# Replacements in an Antibody Fv Against an XRE Family Transcriptional Regulator

The target was an XRE family transcriptional regulator from Streptomycetaceae, possibly one domain of it: MEQLPDSVDLDIFERRIGAALRTIRQVRGCSLHGALDVFTERYEVLRREQPDRFRLTREEYSEGVYT

The starting antibody Fv, with residues numbered sequentially along each chain, was: VH: QVQLVQSGAEVKKPGSSVKVSCKASGGNLNNLFIGWVRQAPGQGLEWVGSVDVSRGIANYARKFQGRVTITADKSSNIAYMELTSLRFEDTAVYYCARLKVYPLLGGSSFLPTPMDVWGQGTTVTVSS VL: QSALTQPPSASGSPGQSVTISCTGTYNNIGGDGFVSWYQQHAGKVPKLMIFEDDERASGVPDRFSGSKSGNTASLTVSGLQAEDEADYYCSSWDSSQKIFVFGGGTKLTVL

Predicted complex (target, then binder):
Amino acid sequence: MEQLPDSVDLDIFERRIGAALRTIRQVRGCSLHGALDVFTERYEVLRREQPDRFRLTREEYSEGVYT
Amino acid sequence: QVQLVQSGAEVKKPGSSVKVSCKASGGNLNNLFIGWVRQAPGQGLEWVGSVDVSRGIANYARKFQGRVTITADKSSNIAYMELTSLRFEDTAVYYCARLKVYPLLGGSSFLPTPMDVWGQGTTVTVSS
Amino acid sequence: QSALTQPPSASGSPGQSVTISCTGTYNNIGGDGFVSWYQQHAGKVPKLMIFEDDERASGVPDRFSGSKSGNTASLTVSGLQAEDEADYYCSSWDSSQKIFVFGGGTKLTVL
Repeated sequence: MEQLPDSVDLDIFERRIGAALRTIRQVRGCSLHGALDVFTERYEVLRREQPDRFRLTREEYSEGVYT
Repeated sequence: QVQLVQSGAEVKKPGSSVKVSCKASGGNLNNLFIGWVRQAPGQGLEWVGSVDVSRGIANYARKFQGRVTITADKSSNIAYMELTSLRFEDTAVYYCARLKVYPLLGGSSFLPTPMDVWGQGTTVTVSS
Repeated sequence: QSALTQPPSASGSPGQSVTISCTGTYNNIGGDGFVSWYQQHAGKVPKLMIFEDDERASGVPDRFSGSKSGNTASLTVSGLQAEDEADYYCSSWDSSQKIFVFGGGTKLTVL
């Protein structure tokens, strides 16, 4: 499995979801659907292993992508 | 294949209200989001707002806050846009469009995605 | 006015290539915003051409391509044909305003 650039983790911590997905698509050569799966998997790892790096709660993080 | 059909043209006086409907049919209508975009004569596209048809939750451009109400009827897959206190500058074609959205992080977040299916447009003319 | 900047017009001869630019900010194109491009012929409804920066919508010929670098997205139309004459709009999600924003449109003329 190809390792993601460090910028993906930073983008996840900072809730730059679109930027993280664009980088994942570029590195993996995958569709947006594939990039969403990669993002979600990495997000859950970071929440478990580095929770103090997030400034937002899970609820706050998921809030208002459209709202 | 999803189709969007809008209500017919309206002629309204300044200060009145208009309510435009947008019925979705066909295809997969799960997680239906409807956006509203208007286009004044000779002008470009302008975002009005959107609604999550399943949840009834709406979002509005700041320019329209207080004058627009966007609602939905989940059982019939109809979205509505009501614009009040009409002005001459509200004369435009009002389009509804399906937003192709992707649930993220347990389904309460959606990535902003394209308007891939468009209604035929509803001409609203504000005239005294 | 328009949150995204497009040239008001562009032109090319049949068979040539034309590139239309769309410039925004870190709040949209440069950040979380995926870029879409819409084609609108006179008197017609807009049609999605490109989404997710560079993906072609179903049925769109491969002579239409999208790209993005920094705050600027580009639509390139190669092998220009008479039917490509239309208005072209870019759009992106704007995270600060929490709305879609559009460019002002580019009238593409085929000479």

Every complex described here was modelled and every binding effect was predicted by scoring those modelled interfaces, so nothing in this account was measured.

## Heavy-chain P112V

The first round replaced P112, in CDR-H3 of the heavy chain, with valine. The P112V mutant was classified, by prediction, as strongly affinity-enhancing, and it became the running best. P112 had packed on the target's Y66. V112 kept that packing and added backbone-to-backbone hydrogen bonds with V65 and T67 of the target. Nearby, heavy-chain S109 gained a side-chain hydrogen bond to the backbone of E63, F110 a backbone pairing with V65, and L111 packing on V65. The costs were the packing of L99 on Y66 and of L105 on Y61. A likely reason is that valine leaves the loop's backbone free to hydrogen-bond where proline restricts it.

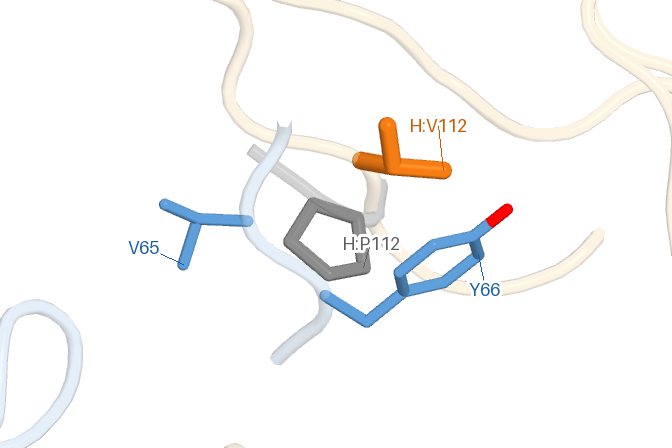
Heavy-chain P112V, with the old side chain in gray, the new one in orange, and the target's V65 and Y66 in blue. Only one of the repeated predictions is pictured each time, with dashes for its possible hydrogen bonds; the text follows the consensus of the predictions, so the two can differ.

## Heavy-chain L104F

The next replacement, L104F, also lay in CDR-H3. Assuming the binder acquired it, the complex was predicted to be about as stable as before, so the P112V design remained the running best, with L104 in place. L104 had packed on I17 and F39 of the target. F104 kept both and reached L36 and V65 as well, while S109 lost its hydrogen bond to the backbone of E63. The larger aromatic ring probably suited this nonpolar patch, but its extra contacts may have been offset by that loss.

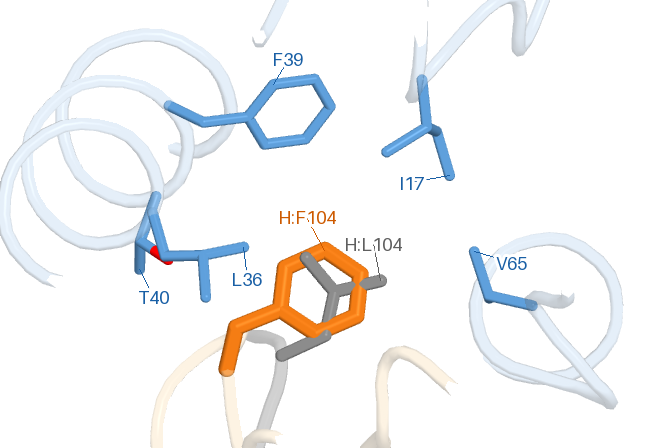
Heavy-chain L104F, with the target's I17, L36, F39, T40 and V65.

## Heavy-chain S109M

This round changed S109, in CDR-H3, to methionine. Incorporating S109M was predicted to reduce affinity greatly, and the replacement was dropped. The serine side chain had hydrogen-bonded to the backbones of S62 and E63 and packed on S62. M109 packed on I17, S62 and V65 but made neither hydrogen bond. L104 gained packing on L36, and L105 exchanged S62 for T40 and Y61, while L111 lost V65 and light-chain F34 lost L32. The inference is that a nonpolar side chain, despite its wider packing, could not stand in for a small polar one here.

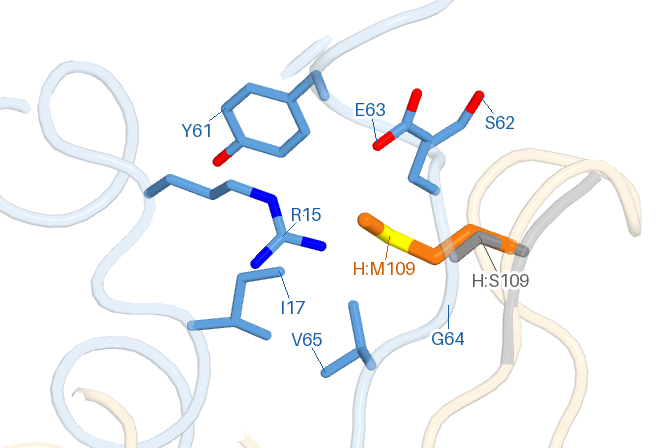
Heavy-chain S109M, with the target's R15, I17, Y61, S62, E63, G64 and V65.

## Light-chain D32T

Attention moved to CDR-L1, where D32 became threonine. Regarding the target, the D32T variant was predicted to be a far worse binder than the running best, which stayed unchanged. D32 had packed on R16 and G18, and its side chain had hydrogen-bonded to the backbones of G18 and A19. With threonine, the model gave no placement reliable enough for new contacts to be read. Losing a negative charge beside the basic R16 offers a plausible reason.

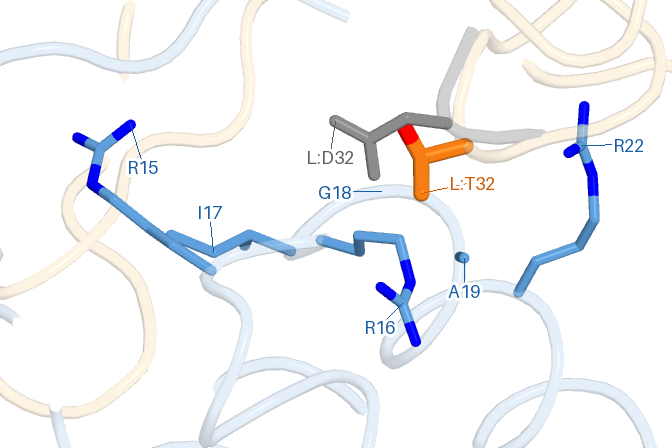
Light-chain D32T, laid onto the earlier design's pose, with the target's R15, R16, I17, G18, A19 and R22.

## Light-chain I99V

I99, in CDR-L3, was replaced with valine. The I99V mutant was classified, by prediction, as affinity-neutral, and the running best was kept as it was. Neither side chain held a steady contact with the target, and the only recorded shift was the loss of packing between light-chain D32 and G18. A small trim to a nonpolar residue away from the contact surface would be expected to matter little.

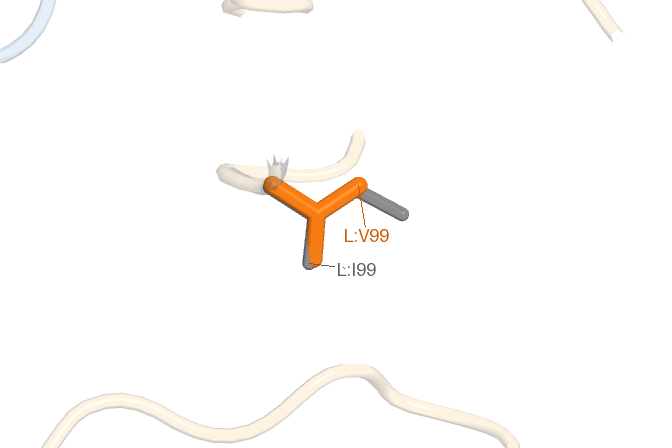
Light-chain I99V, with no target residue close enough to be drawn.

## Heavy-chain S109M + light-chain I29V + light-chain Q97R

This round combined S109M with I29V in CDR-L1 and Q97R in CDR-L3. Assuming the binder acquired all three, the complex was predicted to be far less stable, and none was carried forward. M109 again lost the serine's hydrogen bonds to the backbones of S62 and E63, packing on I17 and S62 instead. I29 had made a backbone hydrogen bond to R22 that V29 did not keep, and position 97 had no steady contact before or after. L104 exchanged I17 for L36, L105 lost F39, and the backbone pairing of F110 moved from V65 to Y66. Since S109M had done as badly alone, it probably accounted for much of the loss; the other two replacements could not be judged.

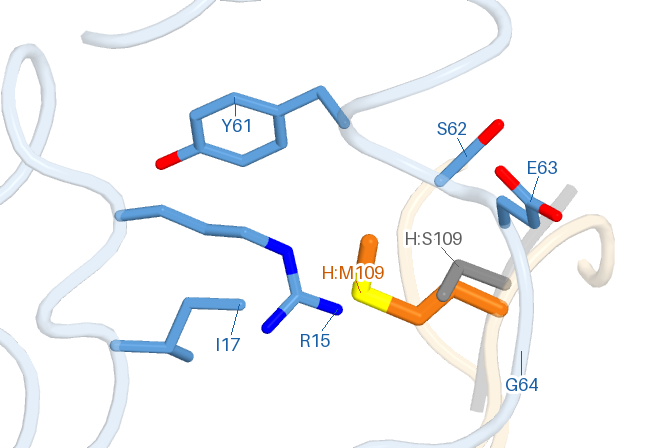
Heavy-chain S109M in the combined variant, with the target's R15, I17, Y61, S62, E63 and G64.

## Heavy-chain P103F

P103, in CDR-H3, was changed to phenylalanine. Incorporating P103F was predicted to reduce affinity, and the running best stood. The proline had made only marginal contact with L36, and so did the phenylalanine. Elsewhere, light-chain F34 lost its packing on G18. These contacts do not clearly explain the result; all they show is that a large aromatic side chain gained nothing on the target from this position.

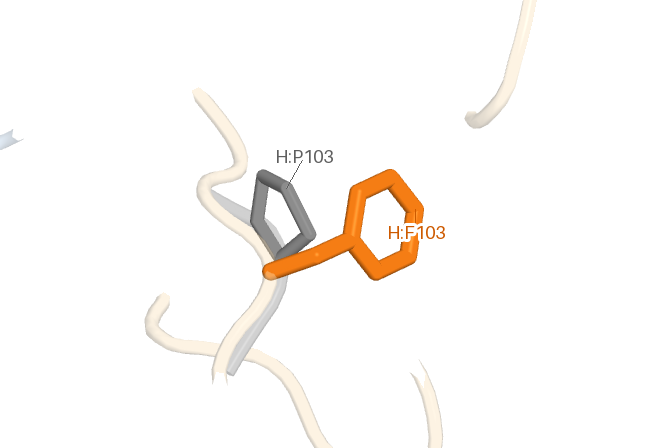
Heavy-chain P103F, with no target residue close enough to be drawn.

## Heavy-chain Y102T + P103M + L104Y

Three neighbors in CDR-H3 changed together. Regarding the target, the Y102T + P103M + L104Y variant was predicted to be a worse binder than the running best, which was retained. Y102 had packed on L32, H33 and L36, whereas T102 reached only H33. M103 lost the proline's marginal touch on L36, and Y104 packed on L36 but gave up I17 and F39. L105 exchanged S62 for T40, V112 and P114 gained contacts with T67, S50 lost its hydrogen bond to Y66, and L111 lost L21. The likeliest reading is a net loss of nonpolar packing, though no single replacement can be blamed.

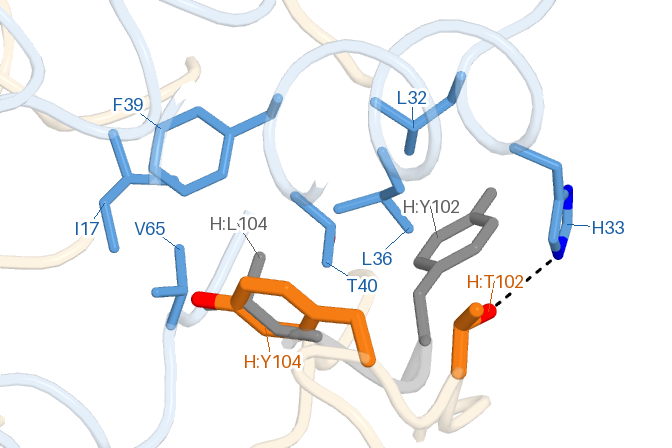
Heavy-chain L104Y and Y102T, with the target's I17, L32, H33, L36, F39, T40 and V65.

## Heavy-chain N59G + Y102S + S109R

Here N59G in CDR-H2 joined Y102S and S109R in CDR-H3. The triple mutant was classified, by prediction, as strongly affinity-reducing, and it was set aside. N59 had been only marginally in contact with Y66, and G59 had no steady contact. S102 lost all of the tyrosine's packing on L32, H33 and L36. R109 lost the serine's bonds to the backbones of S62 and E63, only grazing G64, V65 and Y66. S50 also lost its hydrogen bond to Y66, L104 its packing on F39, and L111 its packing on L21. Small or polar replacements probably left the nonpolar surface poorly covered, but the shares cannot be separated.

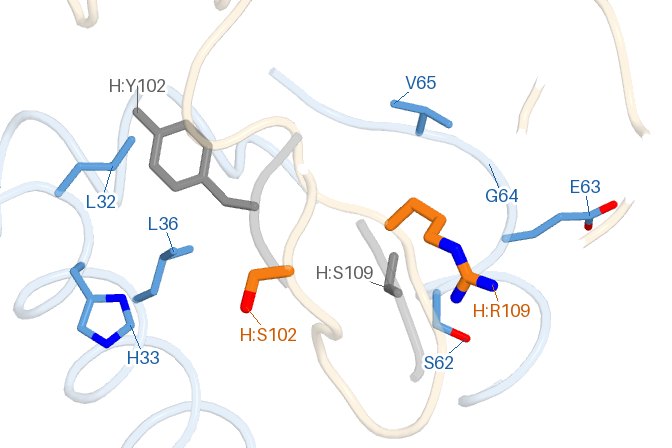
Heavy-chain S109R and Y102S, with the target's L32, H33, L36, S62, E63, G64 and V65.

## Heavy-chain L104F + S109R + L111M

L104F returned alongside S109R and L111M, all in CDR-H3. Assuming the binder acquired these replacements, the complex was predicted to be less stable, and the running best did not move. F104 again packed on I17, L36, F39 and V65. R109 packed on Y66 but lost the hydrogen bonds and packing of S109. M111 kept T67 and gained Y66 but left L21, L32 and V65. L105 gained Y61, S108 a hydrogen bond to the backbone of S62, and F110 packing on L21; F110 lost its pairing with V65, Y102 its packing on L32, and S50 its bond to Y66. Because L104F alone had been neutral, the loss probably came from S109R, L111M or both.

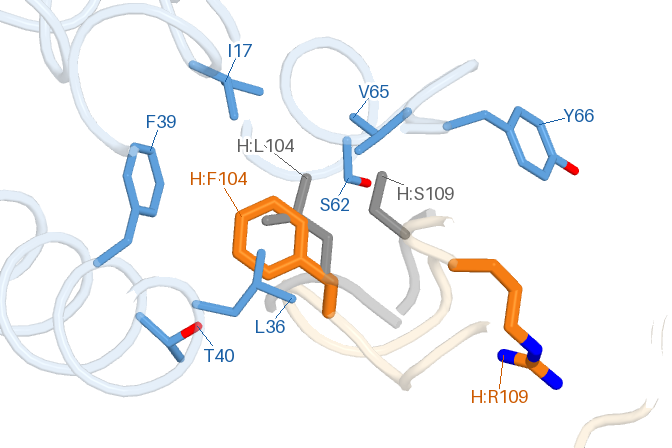
Heavy-chain L104F and S109R, with the target's I17, L36, F39, T40, S62, V65 and Y66.

## Heavy-chain T113Q + light-chain V35I + light-chain D54Y

This round paired T113Q in CDR-H3 with V35I in CDR-L1 and D54Y in CDR-L2. Incorporating the three was predicted to reduce affinity, and all were discarded. D54 had formed a salt bridge with R25; Y54 offered a hydrogen bond and packing instead, while neighboring D53 took up a salt bridge with R25. Positions 113 and 35 were marginal before and after. On the heavy chain, S50 lost its bond to Y66, S109 its bond to the backbone of E63, and F110 its pairing with V65. Removing an acid that faced an arginine may have contributed, but the combination hides its share.

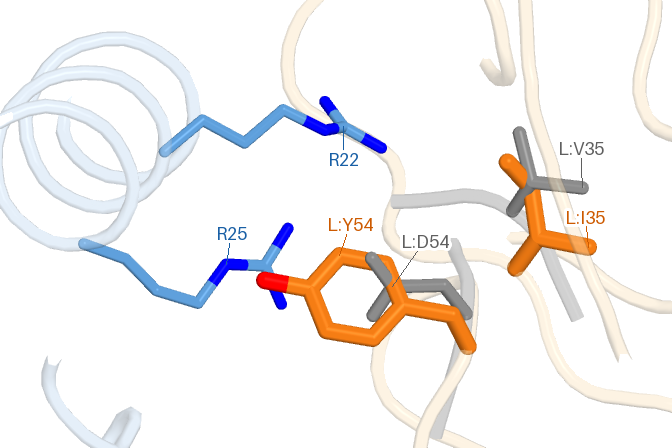
Light-chain D54Y and V35I, with the target's R22 and R25.

## Heavy-chain S50K + S109T + light-chain D53E

S50K in CDR-H2, S109T in CDR-H3 and D53E in CDR-L2 were tried together. Regarding the target, this variant was predicted to be a far worse binder than the running best, which again stayed in place. S50 had hydrogen-bonded to Y66, but K50 held no steady contact. T109 kept the hydrogen bond to the backbone of S62 and the packing there but lost the bond to E63. E53 preserved the aspartate's salt bridge with R22. L105 lost S62, and light-chain F34 and K68 lost L32 and R22. The clearest local loss was at position 50, where a long, charged side chain may have fitted poorly, but the blame remains shared.

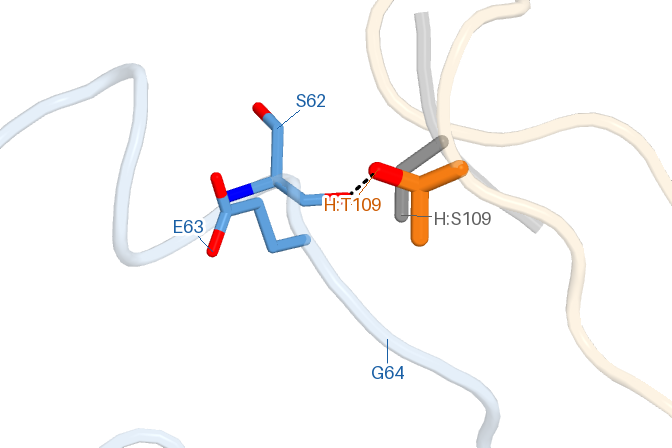
Heavy-chain S109T, with the target's S62, E63 and G64.

## Heavy-chain P103A + L111F + light-chain G31R

P103A and L111F in CDR-H3 were combined with G31R in CDR-L1. The mutant was classified, by prediction, as strongly affinity-reducing, and nothing was carried forward. P103 had been marginal, L111 had packed on L21, L32, V65 and T67, and G31 had made a backbone hydrogen bond to R22. The model was too uncertain to show what replaced those contacts. One plausible contributor was G31R, which brought a positive charge toward the target's own R22.

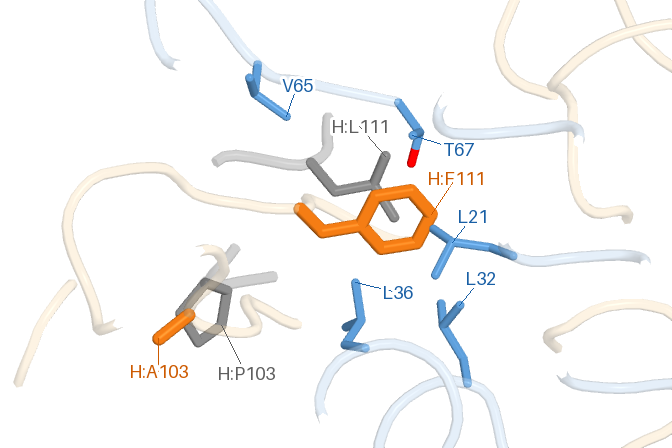
Heavy-chain L111F and P103A, with the target's L21, L32, L36, V65 and T67.

## Heavy-chain L104R + T113V + light-chain D53E

L104R and T113V in CDR-H3 accompanied D53E in CDR-L2. Assuming the binder acquired them, the complex was predicted to be far less stable, and the running best was kept. L104 had packed on I17 and F39, T113 had been marginal at T67, and D53 had formed a salt bridge with R22. No trustworthy arrangement emerged for the replacements. Placing a charged arginine against a nonpolar patch is a reasonable suspect, although no variant isolated it.

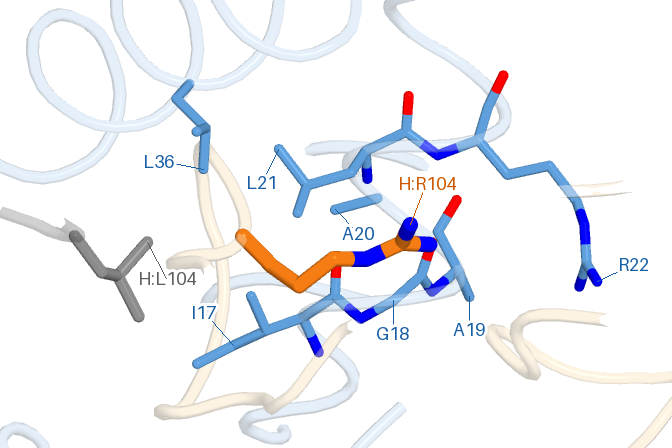
Heavy-chain L104R, laid onto the earlier design's pose, with the target's I17, G18, A19, A20, L21, R22 and L36.

## Heavy-chain L99F + T113I + light-chain I29S

L99F and T113I in CDR-H3 were joined by I29S in CDR-L1. Incorporating these replacements was predicted to reduce affinity greatly, and they were dropped. L99 and T113 had made only marginal contact, with Y66 and T67 respectively, while I29 had supplied a backbone hydrogen bond to R22. The variant's modelled interface was too unsure to interpret, and the old contacts alone do not explain so large a loss.

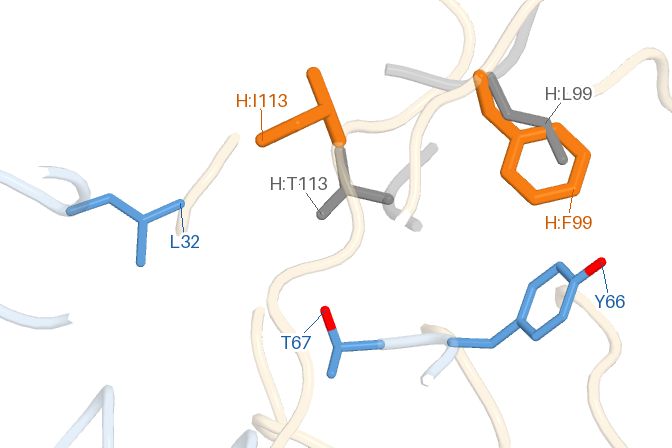
Heavy-chain T113I and L99F, laid onto the earlier design's pose, with the target's L32, Y66 and T67.

## Heavy-chain L104F + P114T + light-chain Q97R

L104F appeared once more, now with P114T in CDR-H3 and Q97R in CDR-L3. Regarding the target, this variant was predicted to be a far better binder than the running best, and all three replacements joined P112V. F104 packed on I17, L36, F39, V65 and also Y61. Neither T114 nor R97 held a steady contact, as had been true of the residues they replaced. Heavy-chain F33 and S50 gained packing on Y66, and L105 gained T40 but lost S62; S109 lost its hydrogen bond and packing at S62. The broader aromatic packing probably helped, but L104F alone had been neutral, so the contacts do not fully explain the gain.

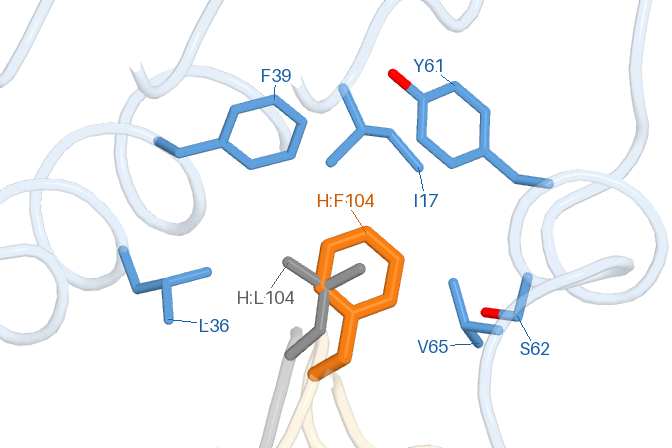
Heavy-chain L104F, with the target's I17, L36, F39, Y61, S62 and V65.

## The Best Design

The best design by prediction carried heavy-chain P112V, L104F and P114T with light-chain Q97R: VH: QVQLVQSGAEVKKPGSSVKVSCKASGGNLNNLFIGWVRQAPGQGLEWVGSVDVSRGIANYARKFQGRVTITADKSSNIAYMELTSLRFEDTAVYYCARLKVYPFLGGSSFLVTTMDVWGQGTTVTVSS VL: QSALTQPPSASGSPGQSVTISCTGTYNNIGGDGFVSWYQQHAGKVPKLMIFEDDERASGVPDRFSGSKSGNTASLTVSGLQAEDEADYYCSSWDSSRKIFVFGGGTKLTVL

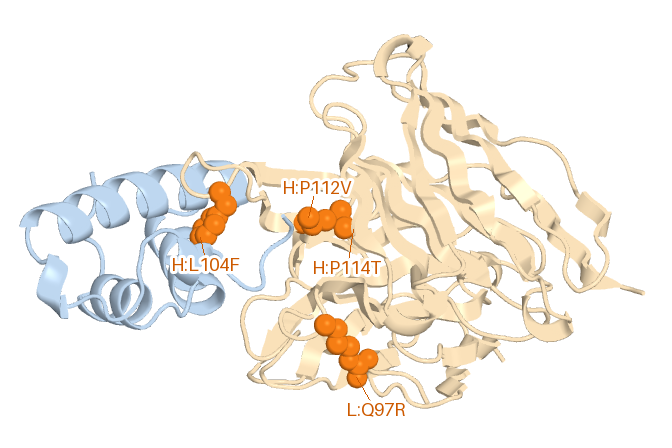
The whole final complex, with the target in pale blue, the binder in pale orange, and the side chains that differ from the start as orange spheres.

## What This Target Wants from a Binder

The predictions favored a nonpolar CDR-H3 set against I17, L36, F39, Y61 and V65 of the target. Heavy-chain position 104 suited a large nonpolar side chain: phenylalanine was neutral alone and part of the best design, while tyrosine and arginine appeared only in losing combinations. Y102, L105 and L111 supplied the surrounding packing. Replacements at 102 and 111 all occurred in losing combinations, which makes keeping the tyrosine and leucine the cautious choice. At 112, valine was strongly favored over proline.

The target's Y66 was best met by a cluster of heavy-chain F33, S50, N59 and V112 with light-chain W93. Lysine at 50 and glycine at 59 were each tried only in losing company.

The light chain faced a basic surface, and the predictions favored acids there. D32 lay near R15 and R16, and its replacement by threonine alone was strongly disfavored. D53 bridged R22, while D54 and E55 bridged R25. Extra positive charge near R22 looked unwise, though G31R was never tested alone.

Position 109 called for caution. Methionine there was strongly disfavored alone, and arginine and threonine appeared only in losing combinations, yet the best design kept the serine without its contacts to S62. Phenylalanine at 103 was also disfavored. The benefit of P114T and Q97R remained tied to L104F, and testing each separately would show which of them mattered.